# Designing a minibinder against the thioesterase THEM4

The target is acyl-coenzyme A thioesterase THEM4 from the bacterial candidate phyla, a member of an enzyme family that hydrolyses acyl-CoA thioesters. The chain shown may be just one domain of the protein.

Target sequence: MDESKLSDDHFCFACGGRNRQGLRIRFEYPEPGRCRAVWTPEKRFQGWKGILHGGIISTLLDEALAHARGAEGRGAGEAAVTAEMTVRFKKPVQIGIPVVLEGRVVSARGRLIECLSTLRDGEGNELASASGKLVKCS

Starting binder, 67 residues: NPYPDLTEAEAFRIADNALKNGVPPMRVRFEYDPDVEDPEDKAILKAQVRQAQRFFAEIFGAETEAQ

Backbone model:
Amino acid sequence: MDESKLSDDHFCFACGGRNRQGLRIRFEYPEPGRCRAVWTPEKRFQGWKGILHGGIISTLLDEALAHARGAEGRGAGEAAVTAEMTVRFKKPVQIGIPVVLEGRVVSARGRLIECLSTLRDGEGNELASASGKLVKCS
Amino acid sequence: NPYPDLTEAEAFRIADNALKNGVPPMRVRFEYDPDVEDPEDKAILKAQVRQAQRFFAEIFGAETEAQ
């Protein structure tokens, strides 16, 4: 599939505003190369009772890697895909307690973009993190 | 490290295949913090590694490794 034909109908599972069944993450971009969202885990996303599912945590972290470039990463010819990601779980994430999701660009060279993402509680303690290698499609 | 980081060429190949096939075939490693001392937390984190590995393999077709 040609990446130039990719379109956003706002139904993305992670950040699509029109998908009421999705995560509906709302990113802000406080400065170039960074993204941030406050998000509250809902019960429907639990794994063990009261605990956010590990796959959902990993999806949050991957989305923050993708959003770290801000508007640059969503323009025509600027699409990138995650080629490699490492996720580290540090503390259980409680359903119903808001978390702060952040992403940032660490380096960009040619087609290769390296990013980090973190999920923190309201006190700033890291709950999980990811590192990723993203590759521009063109 | 039995699962070394991708080289630049390998990363480009994965991305190009994702574009061609319309899905993002990625390589993902899942681990938990080995310094967690609370046994209940440690059990939860180990389970989350397995949850994430299965989720990404089944939903995204990712090549996964778990600690």

The site centres on the exposed edge of a target strand, Val81 to Phe89, where the binder's own strand pairs through backbone hydrogen bonds. Binder helix 1 lies to one side, near target Arg109, Arg111 and Val135. Helix 2 lies to the other, against target Trp48, Pro92 and the helix beginning at Gly54.

Nothing here is measured in a lab: the structures are predicted, and each effect is judged from a model's score for the interface. Every mutant is built on, and compared with, the best design so far, called the parent sequence. All swaps are in the binder.

## 1. Positions 14 and 48

With p.Ile14Ala + p.Gln48Asn, predicted binding is unchanged. In helix 1, Ile14 rests against target Ala83, which the smaller alanine only grazes. In helix 2, Asn48 is a carbon shorter than glutamine but keeps both the hydrogen bond to the backbone of target Leu52 and the contacts with Gly54 and Phe89. The shorter amide seems able to do the same job. The parent sequence stays.

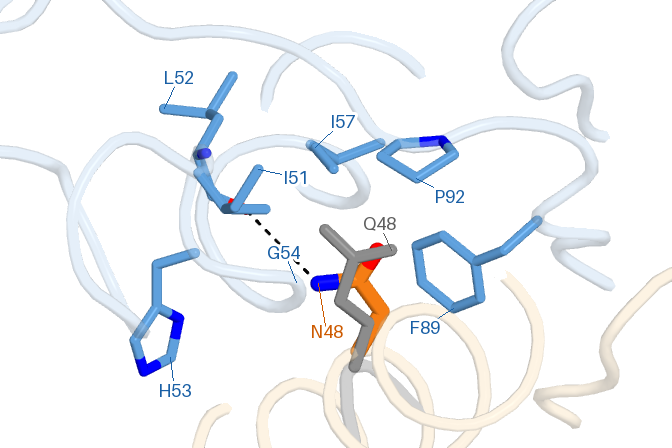
The p.Gln48Asn swap near target Leu52, Gly54 and Phe89, with the old side chain gray, the new one orange and target residues blue. In every panel, a dashed line is a polar contact in that particular model; only those that persist from model to model count as bonds in the text.

## 2. Positions 32 and 48

The mutant p.Tyr32Met + p.Gln48Ile ties with the parent sequence by the score and is set aside. Strand position 32 only brushes target Arg88 and Phe89, as tyrosine or methionine. Isoleucine has no polar side-chain group, so position 48 loses its hydrogen bond to target Leu52 and touches only Phe89. That bond appears dispensable here.

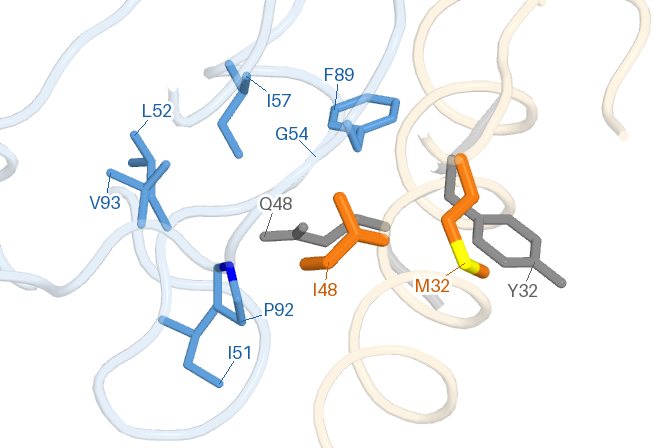
The p.Gln48Ile and p.Tyr32Met swaps, with target Leu52, Gly54 and Phe89.

## 3. Positions 14 and 32

The calculation is indifferent to p.Ile14Met + p.Tyr32Phe, and neither swap is kept. Met14 makes less contact with target Ala83 than isoleucine does, while Phe32, lacking the tyrosine hydroxyl, settles against target Phe89. The changes may cancel, or both positions may matter little.

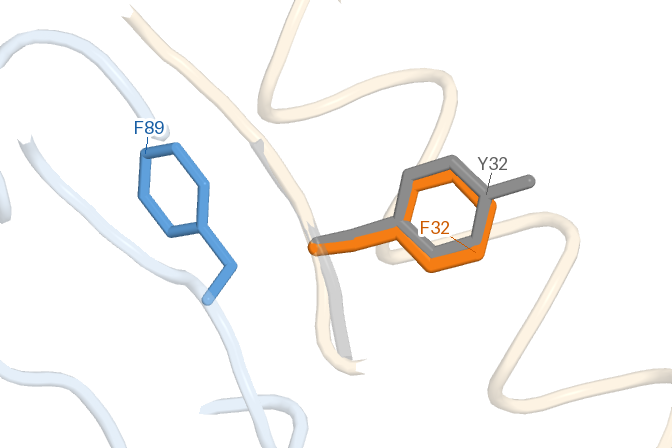
The p.Tyr32Phe swap beside target Phe89.

## 4. Positions 19 and 48

For p.Leu19Glu + p.Gln48Asn, predicted binding is again unchanged. Late in helix 1, Leu19 touches target Cys137 and forms a backbone hydrogen bond with target Met1. Glutamate keeps the first contact and trades the second for hydrogen bonds to target Ser138, while Asn48 behaves as before. Bonds to a chain end, which is often mobile, may be worth little. The parent sequence stands.

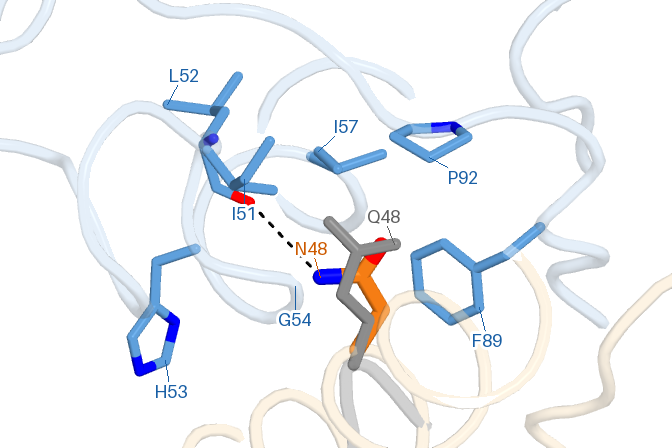
The p.Gln48Asn swap, with target Leu52, His53, Gly54 and Phe89.

## 5. Positions 11, 48, 52 and 56

The combination p.Ala11Leu + p.Gln48Asn + p.Ala52Val + p.Phe56Leu is strongly disfavored by the calculation and is dropped. Leu11 reaches target Ala83 and Lys133, improving on alanine's faint contacts, but helix 2 gives up much more. Val52 keeps target Gly54 yet loses Phe89, Leu56 lacks the phenylalanine's hold on target Ser58 and Met85, and Asn48 loses its hydrogen bond. A branched residue at 52 and a smaller one at 56 may seat the helix poorly, though no swap is tested alone.

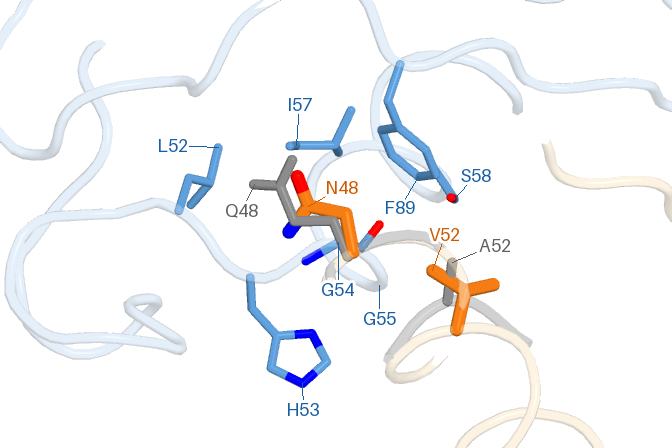
The p.Gln48Asn and p.Ala52Val swaps, with target Leu52, Gly54, Ser58 and Phe89.

## 6. Positions 12 and 48

Introducing p.Phe12Ile + p.Gln48Asn leaves predicted binding unchanged, so the parent sequence remains. In helix 1, Phe12 covers target Arg111, Leu112 and Val135. Isoleucine loses Leu112 but holds the other two, and Asn48 preserves the glutamine's contacts. This patch seems not to need an aromatic ring.

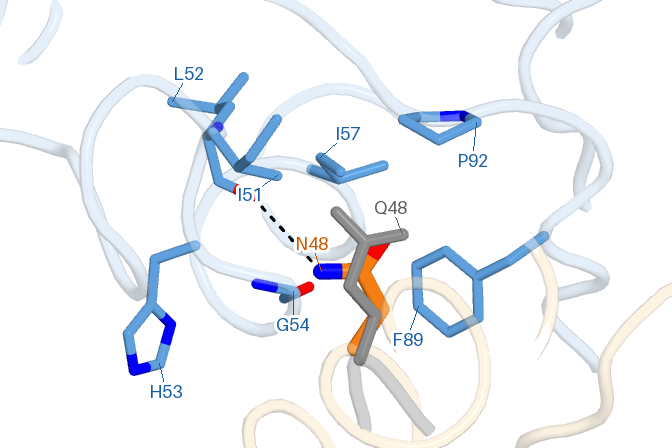
The p.Gln48Asn swap among target Ile51, Leu52, Gly54 and Phe89.

## 7. Positions 11, 12, 23 and 48

With p.Ala11Ile + p.Phe12Ile + p.Val23Arg + p.Gln48Asn, predicted binding is improved, and this mutant becomes the parent sequence. Ile12 and Asn48 repeat their contacts from mutant 6, where they were neutral together, so the gain presumably depends on one or both of the other swaps.

Ala11 only skims target Ala83 and Val135, whereas Ile11 lies against target Lys133, whose long hydrocarbon stem can suit a nonpolar partner. Loop position 23 has no lasting target contact as valine or arginine, but an indirect role is possible. Binder Pro25 also gains target Val81, and binder Asp5 no longer sits near the like-charged target Glu84.

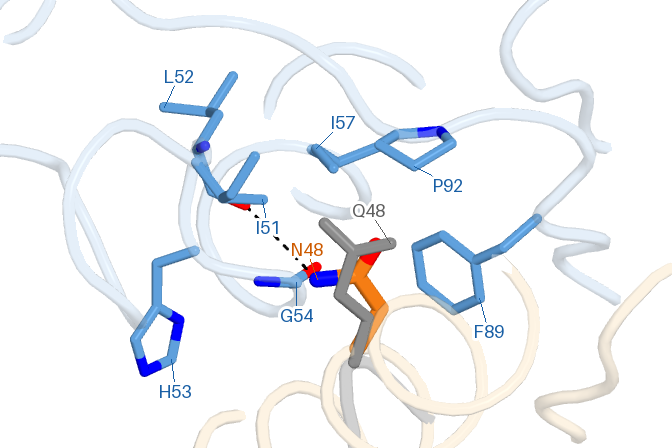
The p.Gln48Asn swap, with target Leu52, Gly54, Phe89 and Pro92.

## 8. Positions 8 and 59

The pair p.Glu8Asp + p.Ile59Arg is neither superior nor inferior by the score and is not retained. In this parent sequence, Glu8 of helix 1 touches target Leu112; aspartate keeps that contact and adds a salt bridge to target Arg109. In helix 2, Ile59 has no stable target contact, and arginine only grazes target Phe11 and Phe13. The added bridge brings no net gain.

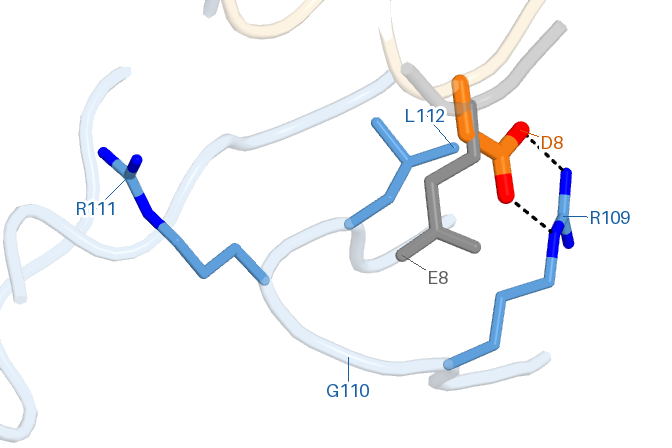
The p.Glu8Asp swap near target Arg109, Arg111 and Leu112.

## 9. Positions 12 and 52

Predicted binding is unchanged by p.Ile12His + p.Ala52Gly, and the parent sequence stays. His12 loses target Val135 and only brushes Arg111. Without alanine's methyl group, position 52 loses target Phe89 and skims Gly54, Gly55 and Ser58. The contacts do not explain why these losses cost so little, although a new salt bridge from binder Asp5 to target Lys133 may compensate.

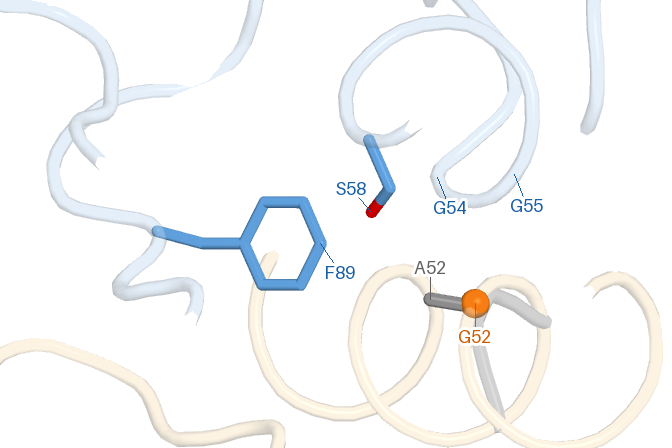
The p.Ala52Gly swap facing target Gly54, Gly55, Ser58 and Phe89.

## 10. Positions 30 and 41

The mutant p.Phe30Met + p.Asp41Tyr is inferior by the score and is discarded. From the binder's strand, Phe30 spans target Val87 and Phe89, but methionine retains only Val87. In helix 2, Tyr41 touches target Pro92 just as aspartate does. Losing the contact between two aromatic rings is a plausible cause, though binder Arg27 also loses its salt bridge to target Glu84.

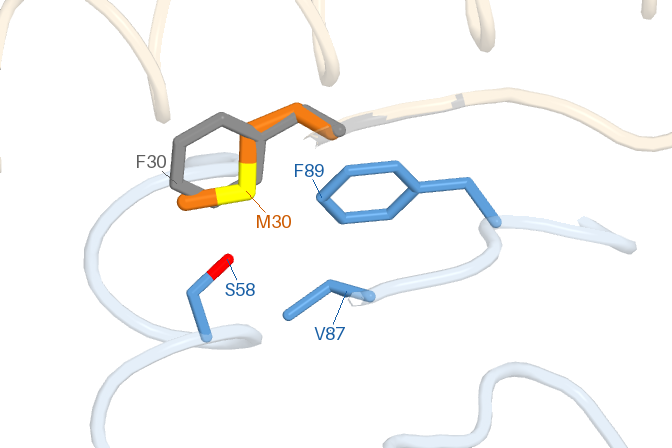
The p.Phe30Met swap, with target Ser58, Val87 and Phe89.

## 11. Positions 47 and 50

Under p.Ala47His + p.Arg50Pro, predicted binding is reduced, and the parent sequence is kept. His47 maintains alanine's contact with target Trp48 and adds a hydrogen bond, while Pro50 loses arginine's slight touch on that ring. Proline cannot donate a backbone hydrogen bond and may distort helix 2. Consistent with this, binder Ala43 leaves target Trp48 and binder Asn48 loses its bond to target Leu52.

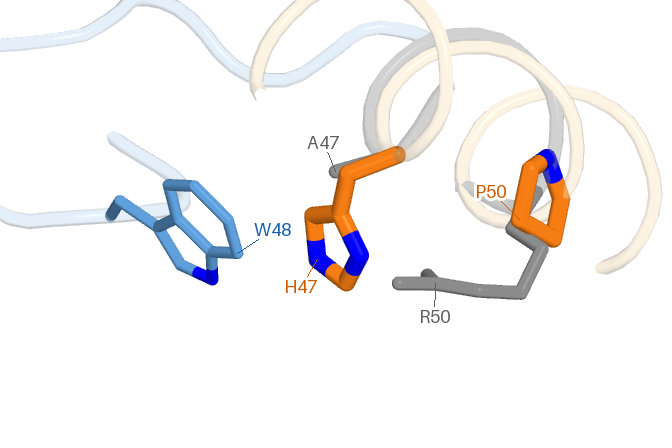
The p.Ala47His and p.Arg50Pro swaps beside target Trp48.

## 12. Positions 30 and 31

The calculation strongly disfavors p.Phe30Asp + p.Glu31Lys, which is not carried forward. Asp30 puts a charge where the ring met nonpolar target Val87 and Phe89, and it hardly reaches either. Lys31 keeps the backbone hydrogen bonds to those residues but replaces a salt bridge to target Arg88 with two neighboring positive charges. Either mismatch could contribute; intact backbone pairing at 31 does not rescue the design.

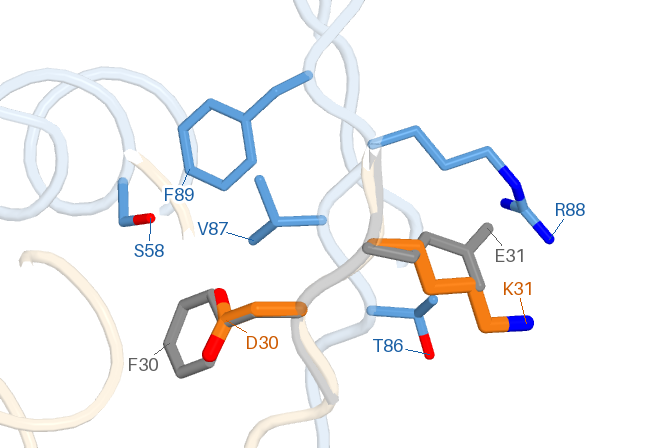
The p.Glu31Lys and p.Phe30Asp swaps along target Val87, Arg88 and Phe89.

## 13. Positions 12, 32, 52 and 55

With p.Ile12Lys + p.Tyr32Met + p.Ala52Leu + p.Phe55Tyr, predicted binding is greatly reduced, so all four are dropped. The binder shifts on the target. Lys12 loses target Val135 and only grazes Arg111, and Met32 loosens the contact with target Phe89. Leu52 adds target Gly55 to alanine's contacts, while Tyr55 loses Gly55 and nearly loses His53. Extra bulk against the target's glycines may displace helix 2, but the blame cannot be divided.

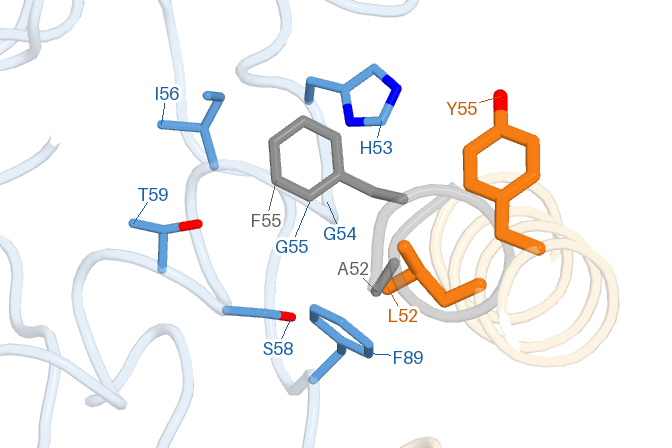
The p.Ala52Leu and p.Phe55Tyr swaps, with target His53, Gly54, Gly55 and Phe89.

## 14. Positions 45 and 60

The pair p.Leu45Ala + p.Phe60His is disfavored by the calculation and left behind. In helix 2, Leu45 nestles against target Phe89, Lys90, Lys91 and Pro92, whereas alanine reaches only Phe89. His60 loses the phenylalanine's faint contact with target Thr59. The space left at 45 seems the likelier cause, although position 60 could also affect the binder's fold.

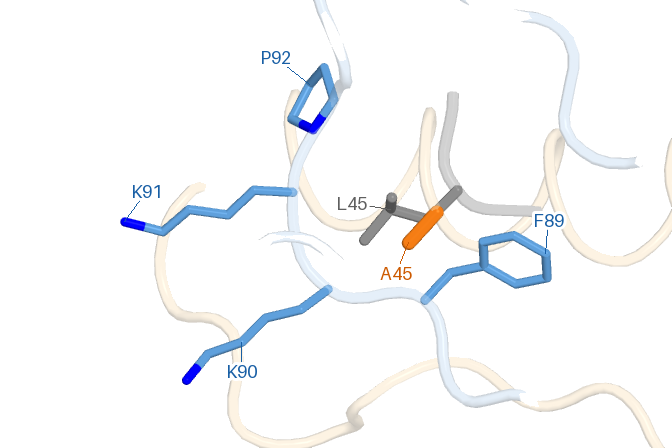
The p.Leu45Ala swap, with target Phe89, Lys90, Lys91 and Pro92.

## 15. Positions 12, 31, 33 and 47

By the score, p.Ile12Leu + p.Glu31Val + p.Asp33Leu + p.Ala47Arg is inferior to the parent sequence, which stays. Leu12 keeps target Val135 but loses Arg111. Leu33 and Arg47 preserve their predecessors' contacts, with target Phe89 and Lys90 and with target Trp48 respectively. Val31 still pairs through its backbone but cannot form a salt bridge to target Arg88, and the bridge from binder Arg27 to target Glu84 also disappears. Lost charge pairing along the strand may explain the decline.

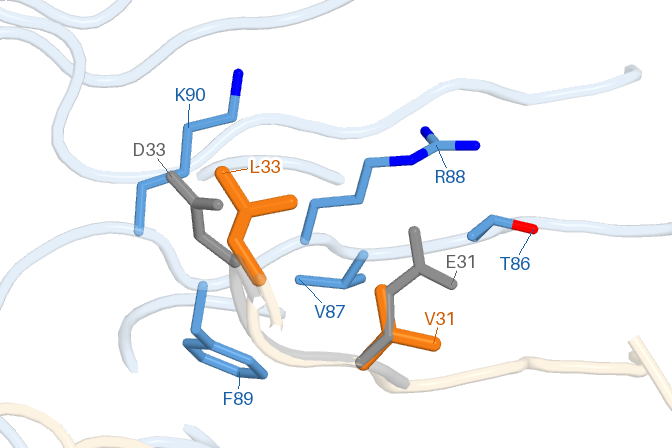
The p.Glu31Val and p.Asp33Leu swaps along target Val87, Arg88, Phe89 and Lys90.

## 16. Positions 8 and 24

For p.Glu8Asp + p.Pro24Ser, predicted binding is improved, making this the new parent sequence. Asp8 again adds a salt bridge to target Arg109 while keeping Leu112. Loop position 24 has no lasting target contact as proline or serine. Because the same bridge appears in the neutral mutant 8, contacts alone do not explain the gain. Serine may relax the loop, or Arg59 may have masked a benefit earlier.

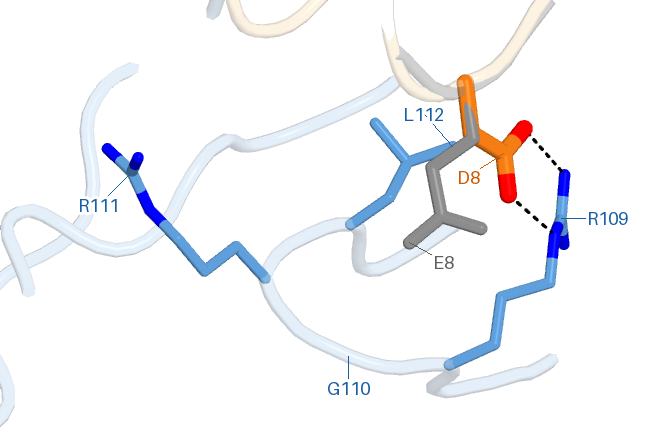
The p.Glu8Asp swap, with target Arg109, Gly110, Arg111 and Leu112.

## 17. Positions 27, 33, 45 and 56

The mutant p.Arg27Leu + p.Asp33Thr + p.Leu45Phe + p.Phe56Leu is far inferior by the score and is discarded. Leu27 keeps its backbone pairing but loses the salt bridge to target Glu84, which binder Arg29 takes over. Thr33 loses the backbone hydrogen bond to target Phe89, while Phe45 meets the same residues as leucine. Leu56 loses target Met85 and only skims Ser58 and Thr59. As in mutant 5, leucine may underfill this spot, but again it is not isolated.

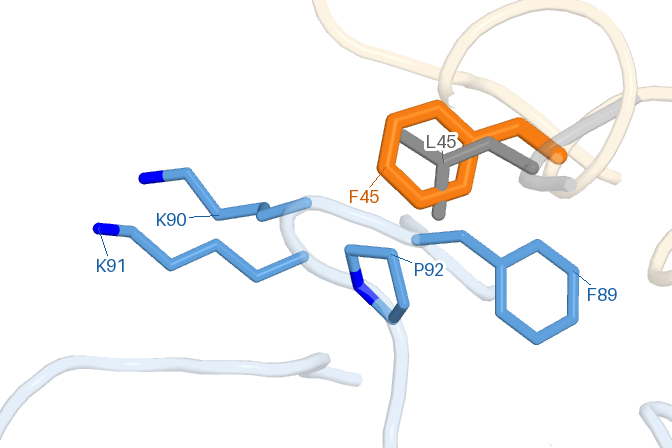
The p.Leu45Phe swap against target Phe89, Lys90, Lys91 and Pro92.

## 18. Positions 32, 36, 48 and 56

With p.Tyr32Ala + p.Val36Ile + p.Asn48Ser + p.Phe56Arg, predicted binding is reduced, and none of the swaps is kept. Position 32 and loop position 36 make only glancing contacts before and after. Ser48 loses target Gly54 and the hydrogen bond to Leu52, though similar losses were tolerated in mutant 2. Arg56 exchanges the ring's contacts with target Ser58, Thr59 and Met85 for a salt bridge to target Asp62, which may be a poor substitute.

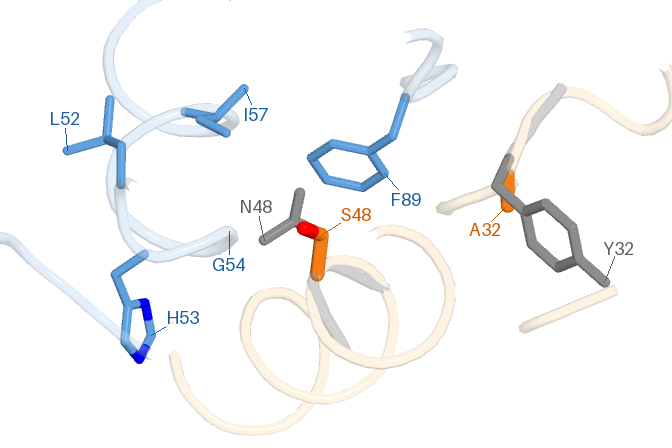
The p.Asn48Ser and p.Tyr32Ala swaps, with target Leu52, Gly54 and Phe89.

## The resulting design

Mutant 16 is the overall best, carrying p.Glu8Asp + p.Ala11Ile + p.Phe12Ile + p.Val23Arg + p.Pro24Ser + p.Gln48Asn. It is far superior to the starting binder by the score, and its interface is predicted with confidence.

Final sequence: NPYPDLTDAEIIRIADNALKNGRSPMRVRFEYDPDVEDPEDKAILKANVRQAQRFFAEIFGAETEAQ

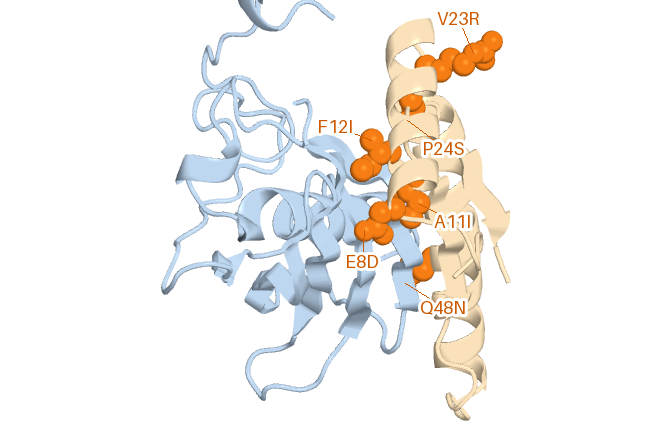
The whole final complex, with the target pale blue, the binder pale orange and side chains that differ from the start as orange spheres.

## What this target wants from a binder

The predictions favor a strand paired with target Ala83, Met85, Val87 and Phe89 through the backbone of binder positions 27, 29, 31 and 33. Its side chains should complement their neighbors: Phe30 against target Val87 and Phe89, positive Arg27 opposite target Glu84, and negative Glu31 opposite target Arg88.

In helix 2, they favor Leu45 against target Phe89 to Pro92, a small residue at 52 facing target Gly54, Phe55 beside target His53 and Gly55, and Phe56 over target Ser58, Thr59 and Met85. In helix 1, the favored design has nonpolar Ile11 and Ile12 against target Lys133 and Val135, with acidic Asp8 and Asp16 facing target Arg109 and Arg111. Binder positions 14, 32 and 48 appear more permissive, and loop positions 23 and 24 may matter without touching the target.

The calculation disfavors designs that remove the ring at 30 or 56, lose the negative charge at 31, shrink 45, enlarge 52 or put proline in the middle of helix 2. Since every mutant combines swaps, each of these preferences is an inference from the predictions.